# Substitutions in a minibinder against RNA 2',3'-cyclic phosphodiesterase

The surface covered by this 92-residue minibinder consists mainly of strands and loops of a Bacillota RNA 2',3'-cyclic phosphodiesterase, where aromatic side chains lie among charged and polar ones.

Target sequence: MRLFIAITLSKEMKNALIAYMHQLKKQGVEGRYVPAQNLHMTLAFIGEYGDPDKVKRVIEQVPMPHFRLTLSEQGRFGNLLWAGVKGNQKLKTYVKELRTALQQNEIPFDHDHFVPHITLVRKSSAKKPYQAKLPRAEMVVEKVSLMKSEMRDGKVIYREL

Starting binder: MIKAKVRSEGDKLIVTYDGKEYELEVVKVEEKFEGTIAIYLRIDGKKFKVAKAEENVVKALVQSSYTDGKQELTPAAAKALSKDVDIVIEEL

This is the structural model for those sequences.
């Protein structure tokens, strides 16, 4: 199973991001737009792993703080466009503790940098400058989800386990 | 693994290790596997990866990218790197 641990988004947060992606489309930004049901913030990427119940037990062992996740910036990594969030120490600390718990339980995960972001458009291109403003939106985060990534008919499908 | 220091000077990034200064280019920022971020550098013609850095430094480096033969440094990144900050790099 291809696994990752993520924050899933509220309806209000998804609607704000859909509106932002719509602004991008209207201004001629092309690319592979992330479907609304696939919008998320990844906290840890595990990859291929055969014991999702062990991962769930690790998640349960790490206290999840309650905090607000607030949209505050937009940016890019090359041709990947994303939405960012306001700096949050509870989120940073939780991710550090989560990764430590994964390591202590011998669950492999990608050790590259955690940069809080929500991917919106992959392989983007635009022939001219565009002006799109990320709407203000926030949500209360009270849990994280273990996600399974599957490929069906050439499309990526995420399922919560 | 190499311990180094990075700072901005105008529109440039300067890395110091082994007592020498070099110009540093952020040549690629990659989202891996729906989540984690890898940062690739060019220093003195050699390729490196950022192995470790504090979050504010990571954000500053992500905001500093090489595009069309020029590296661009946002005002926020320039401020975050206004003094030497620690990074750990790995030659590829």
């Amino acid at each position: 199973m291809r696994l990752f641990i993520a924050i899933t988004l509220s309806k209000e947060m998804k609607n704000a991001l859909i509106a932002y992606m719509h602004q991008l489309k209207k201004q001629g930004v092309e690319g592979r737009y992330v479907p609304a049901q696939n919008l998320h913030m990844t906290l840890a990427f595990i990859g291929e792993y055969g014991d999702p119940d062990k991962v769930k037990r690790v998640i349960e062992q790490v206290p999840m703080p309650h905090f607000r996740l607030t949209l505050s910036e937009q940016g890019r990594f090359g041709n990947l466009l994303w939405a960012g969030v306001k700096g949050n120490q509870k989120l940073k600390t939780y991710v550090k503790e989560l990764r430590t718990a994964l390591q202590q339980n011998e669950i492999p995960f990608d050790h590259d940098h955690f940069v809080p972001h929500i991917t919106l458009v992959r392989k983007s291109s635009a022939k001219k400058p565009y002006q799109a403003k990320l709407p203000r939106a926030e949500m209360v985060v009270e849990k994280v989800s273990l996600m399974k990534s599957e490929m069906r008919d050439g499309k990526v499908i995420y399922r919560e386990l | 693994m190499i311990k180094a220091k990075v700072r901005s000077e105008g529109d440039k990034l300067i890395v110091t290790y082994d007592g020498k200064e070099y110009e540093l280019e952020v040549v690629k920022v990659e989202e891996k596997f729906e989540g984690t971020i890898a940062i690739y550098l060019r220093i003195d013609g050699k390729k490196f990866k950022v192995a470790k850095a504090e979050e504010n430094v990571v954000k500053a480096l992500v905001q500093s990218s090489y595009t069309d033969g020029k590296q661009e440094l946002t005002p926020a990144a320039a401020k975050a790197l206004s003094k030497d900050v620690d990074i750990v790099i790995e030659e590829l």

All structures and effects on binding are computed, and none has been tested experimentally. Each variant carries substitutions in the binder and is compared with its parent, the best design up to that point.

## 1. E34G and V50L

In a binder loop, Glu34 forms a salt bridge with target Arg2 and hydrogen bonds to target Tyr158 and, through its backbone, Thr42. Val50, in strand 6, makes a backbone hydrogen bond to target His113. Together, E34G and V50L give a predicted gain in binding, and both are carried forward.

Both backbone bonds persist, and Leu50 now rests against His113. The Glu34 side-chain contacts disappear, as does a salt bridge from binder Glu55 to target Lys92. Added packing or a more adaptable loop could be responsible, but neither substitution is tested alone.

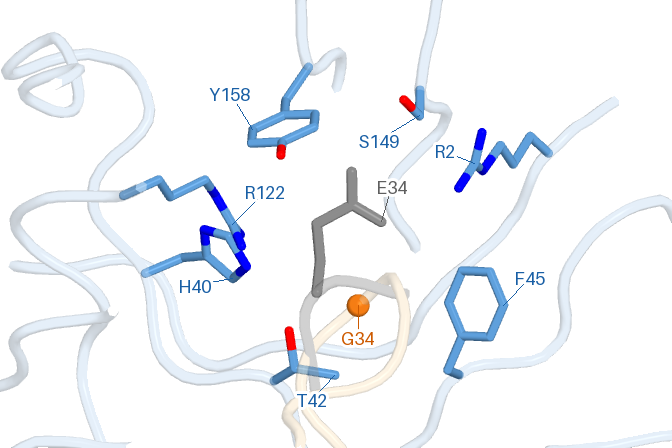
E34G near target Arg2, Thr42 and Tyr158, with the old side chain in gray, the new residue in orange and target residues in blue. These views use one predicted model apiece and draw its polar contacts as dashes; only those that persist from model to model count as bonds in the text.

## 2. E31R

Binder Glu31, in strand 4, lies against target Leu80 and His117, hydrogen bonds to His117 and Thr119, and pairs with Arg122. Modeling suggests that E31R severely hinders recognition of the target.

No reliable bound arrangement emerges, plausibly because a longer, positive side chain now faces Arg122. The parent is retained.

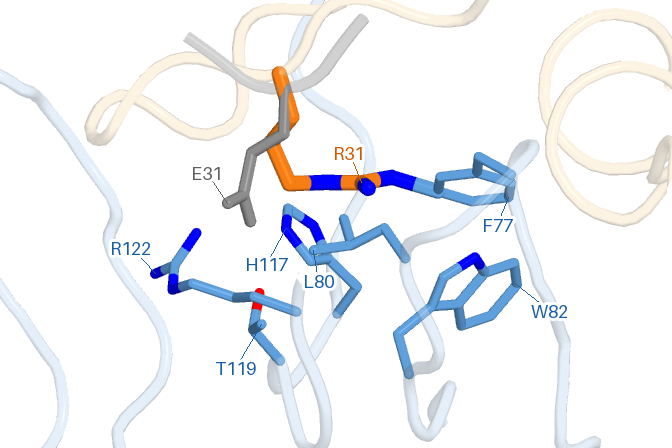
E31R beside target His117, Thr119 and Arg122.

## 3. A38Y

Ala38, in binder strand 5, only grazes target Asp112. Predicted binding after A38Y is greatly reduced, so alanine stays.

The variant cannot be placed on the target with confidence. There may be too little room for a ring beside the loop carrying Asp112.

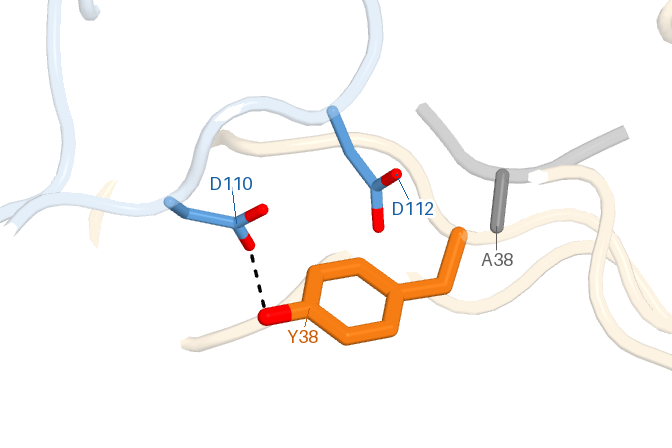
A38Y with target Asp110 and Asp112.

## 4. K32R

Lys32, in binder strand 4, forms salt bridges with target Asp110 and Asp112. For K32R, computed binding is on a par with the parent, which is kept.

Arginine pairs with and leans on Asp110 alone. Preserving the positive charge near this acidic loop probably accounts for the similar result.

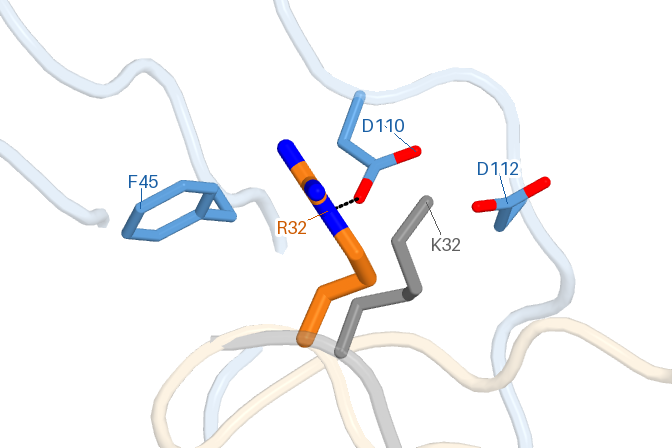
K32R near target Phe45, Asp110 and Asp112.

## 5. V62A

Val62, in binder helix 1, sits against target Phe77. The model suggests that V62A enhances recognition, and this variant becomes the parent.

Alanine still reaches Phe77. Along the helix, binder Val58 gains contact with target Val115, while binder Glu55 meets target Pro116 and recovers its salt bridge to Lys92. The smaller side chain may let the helix settle closer.

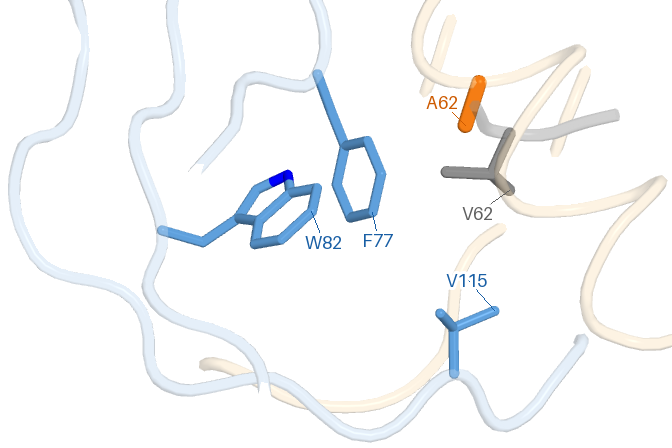
V62A among target Phe77, Trp82 and Val115.

## 6. E31W

Binder Glu31 still touches target Leu80 and makes polar bonds to His117, Thr119 and Arg122. With E31W, expected binding falls sharply, and the substitution is dropped.

Tryptophan contacts target Phe77 and Leu80 but makes none of those bonds, and binder Phe33 loses contact with target Arg2. Taken with E31R, this suggests that the site needs a compact, negatively charged hydrogen-bond acceptor.

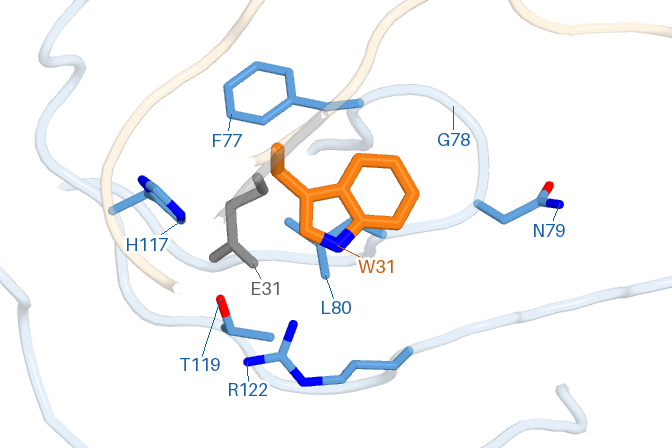
E31W with target Phe77, Leu80, His117, Thr119 and Arg122.

## 7. G35Q and A51L

Gly35, in binder strand 5, lightly brushes target Thr42, His113, Val115 and His117, while Ala51, in strand 6, just reaches His113. Combining G35Q and A51L results in a large predicted loss of binding, and neither is kept.

The model finds no convincing complex. Both substitutions add bulk close to the target, so either could cause crowding.

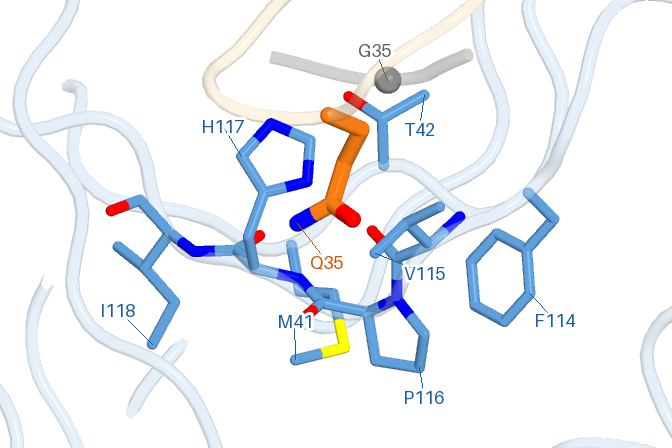
G35Q laid onto the parent's pose, near target Thr42, Val115 and His117.

## 8. A38H and K59N

Binder Ala38 now rests on target Asp112. Lys59, in binder helix 1, pairs with target Glu73 and lies along Trp82 and Val115. Modeling indicates that A38H with K59N hinders recognition, so the parent stands.

His38 adds a hydrogen bond to target Asp110, but binder Lys32 loses its salt bridge to that residue. Asn59 retains only the Val115 contact. The lost charge pairs may outweigh the new bond, although the two substitutions cannot be judged separately.

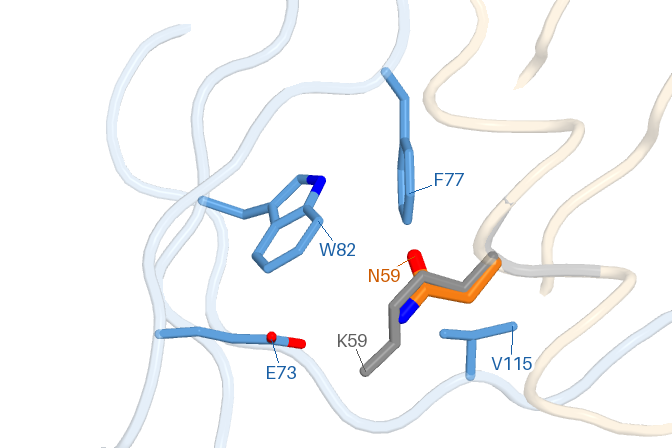
K59N beside target Glu73, Trp82 and Val115.

## 9. F33Y

Binder loop residue Phe33 contacts target Arg2, Phe45, Ser149 and Tyr158, with backbone hydrogen bonds to His40 and Thr42. Predicted binding after F33Y is essentially unchanged, and phenylalanine remains.

Tyrosine keeps only the packing against Arg2 and Phe45. The contacts do not explain why this costs so little.

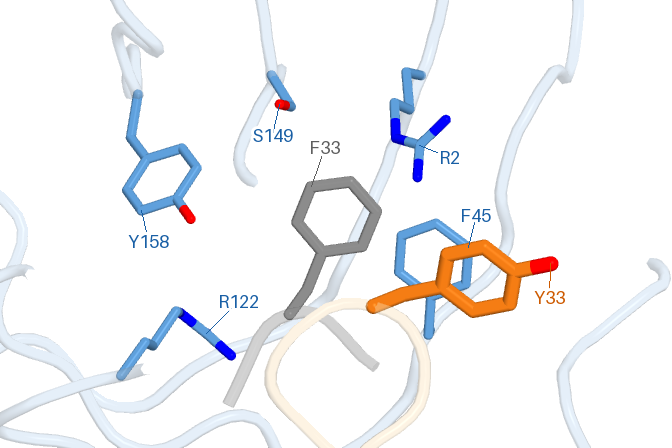
F33Y among target Arg2, Phe45, Ser149 and Tyr158.

## 10. Q63F

Gln63, in binder helix 1, lies against target Phe77 and Trp82. Q63F gives a loss in computed binding relative to the parent and is set aside.

Phenylalanine touches target Gly75 instead of either aromatic residue. Its rigid ring may be unable to follow the path of the flexible glutamine.

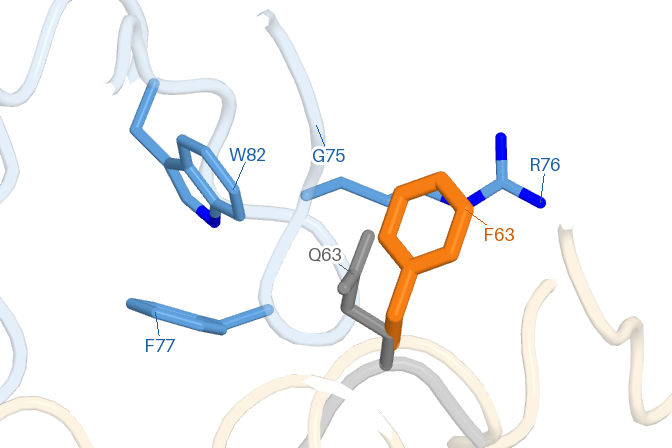
Q63F near target Gly75, Phe77 and Trp82.

## 11. E55D

Glu55, in binder helix 1, forms a salt bridge with target Lys92 and touches Pro116. The model suggests that E55D has little effect on recognition, and the parent is retained.

Aspartate preserves the salt bridge but loses the packing, and binder Val58 loses contact with target Val115. Charge appears to matter more here than length.

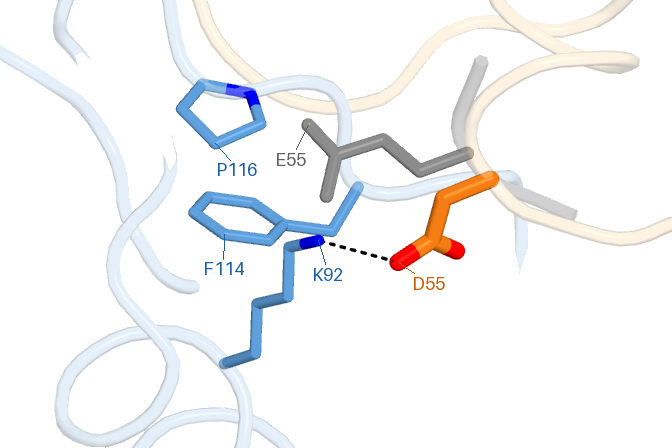
E55D with target Lys92, Phe114 and Pro116.

## 12. I37N

Ile37, in binder strand 5, nestles among target Phe77, Val115 and His117 and shares a backbone hydrogen bond with His113. Expected binding after I37N is much weaker, so isoleucine stays.

No dependable binding mode is found. A polar amide is probably a poor match for this largely hydrophobic patch.

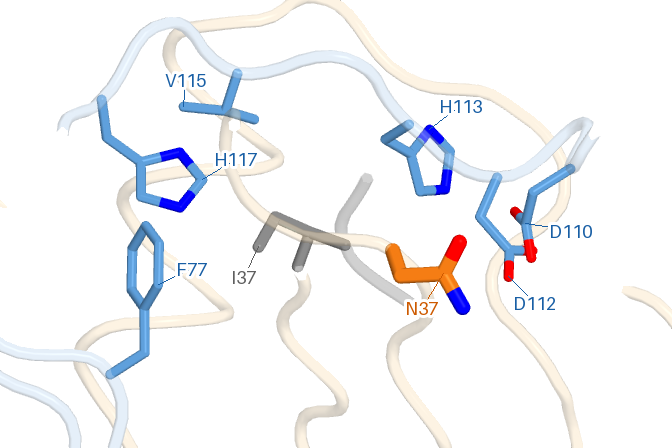
I37N laid onto the parent's pose, among target Phe77, His113, Val115 and His117.

## 13. G35S

G35S adds a small side chain where binder Gly35 skims target Thr42, His113, Val115 and His117. The result is a large predicted loss of binding, and glycine is kept.

The variant has no well-defined placement on the target. Even serine seems too large here, which suggests that G35Q alone could have accounted for the loss in variant 7.

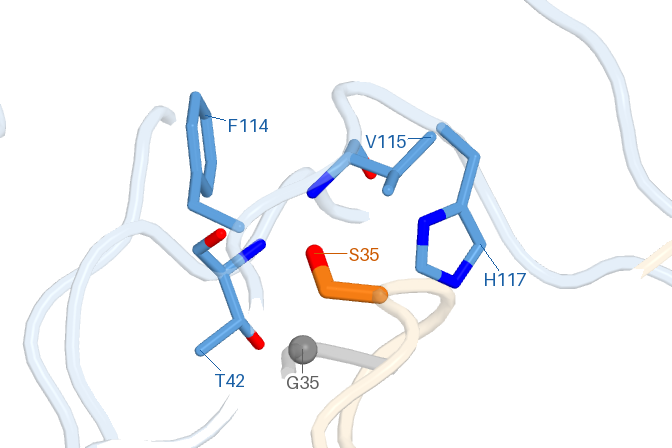
G35S laid onto the parent's pose, beside target Thr42, Phe114, Val115 and His117.

## 14. I37Y

I37Y puts an aromatic ring where binder Ile37 meets target Phe77, Val115 and His117. Modeling suggests that it strongly impairs recognition, and it is not adopted.

The bound arrangement is again unresolved. Alongside I37N, this implies that the site selects for size and shape as well as nonpolar character.

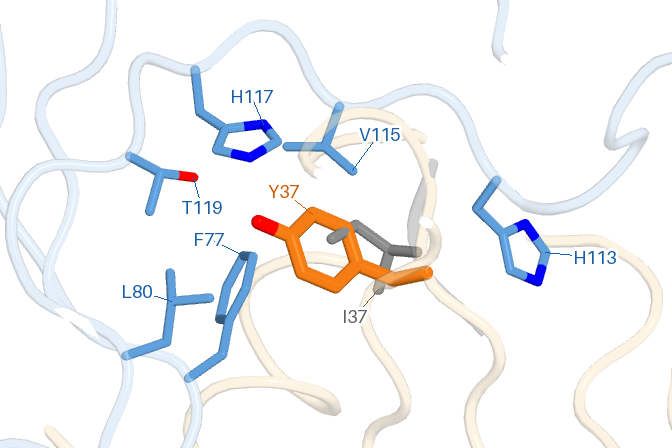
I37Y near target Phe77, Leu80, Val115 and His117.

## 15. S65V

Ser65, in a binder loop, makes no consistent contact with the target. Predicted binding after S65V is improved, and the substitution is carried forward.

Valine reaches target Phe77, probably extending the nonpolar cover that binder Val29, Ile37 and Ala62 give this ring.

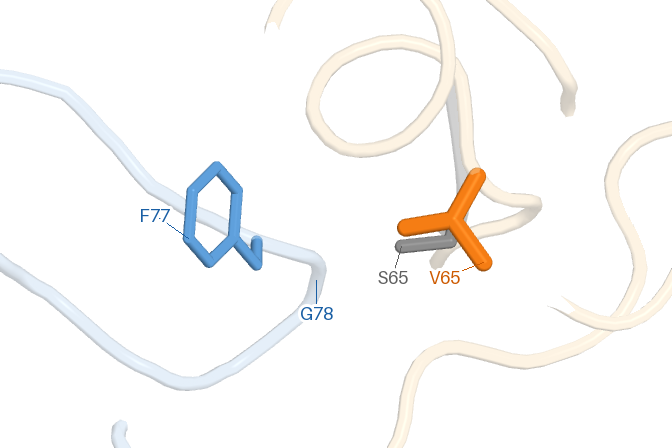
S65V beside target Phe77 and Gly78.

## 16. G34N

Binder Gly34 engages target Thr42 through a backbone hydrogen bond. For G34N, computed binding falls below that of the parent, which is kept.

Asparagine preserves that bond, touches target His40 and Thr119, and hydrogen bonds to Arg122 and Tyr158. However, binder Val65 loses contact with target Phe77. Accommodating a side chain here may shift the binder at a cost that the new bonds do not repay.

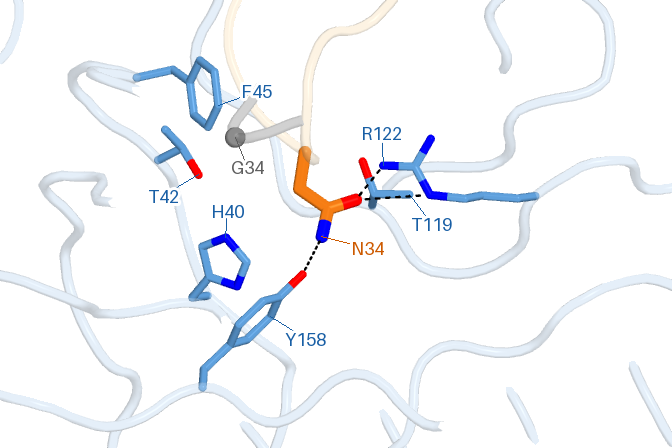
G34N with target His40, Thr42, Thr119, Arg122 and Tyr158.

## 17. T36Y

Thr36, in binder strand 5, hydrogen bonds to target Asp110 and touches Asp112 and His113. The model suggests that T36Y hinders recognition, so threonine remains.

Tyrosine contacts target Leu43, Ala44, Phe45, Arg99, Asp110 and Phe114, hydrogen bonding to Arg99 and the Leu43 backbone. It gives up the Asp110 hydrogen bond and the contacts with Asp112 and His113, which may be worth more than its wider reach.

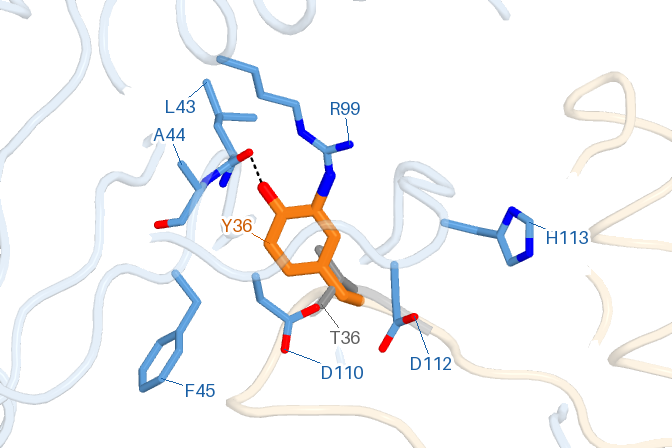
T36Y among target Leu43, Phe45, Arg99, Asp110 and Asp112.

## The final design and the target's preferences

The best design combines E34G, V50L, V62A and S65V. It ranks far above the start in predicted binding, and its interface is modeled with confidence.

Final binder: MIKAKVRSEGDKLIVTYDGKEYELEVVKVEEKFGGTIAIYLRIDGKKFKLAKAEENVVKALAQSVYTDGKQELTPAAAKALSKDVDIVIEEL

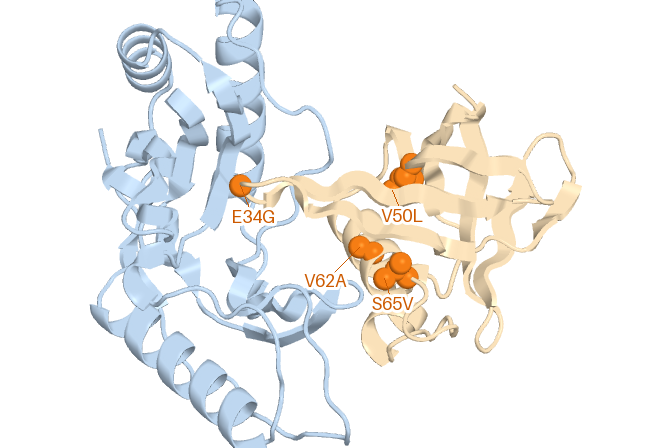
The final complex, with the target in pale blue, the binder in pale orange and side chains that differ from the start as orange spheres.

The predictions favor a binder built around Glu31, Gly35 and Ile37. Glutamate complements target His117, Thr119 and Arg122, glycine appears to allow a close approach, and isoleucine fits against target Phe77 and Val115. Modest nonpolar side chains at binder positions 62 and 65 also suit Phe77, and Gln63 is preferred to phenylalanine. Binder Gly34 and Leu50 are favored as a pair.

Around this core, the favored binder presents a positive residue at 32 and threonine at 36 to the target's acidic loop, an acidic residue at 55 to target Lys92, and Lys59 to target Glu73, although Lys59 is never varied alone. Conservative changes at binder positions 32, 33 and 55 are tolerated. The predictions argue against losing the acid at 31, adding side chains at 34 or 35, placing polar or aromatic residues at 37, and introducing large rings at 36 or 38.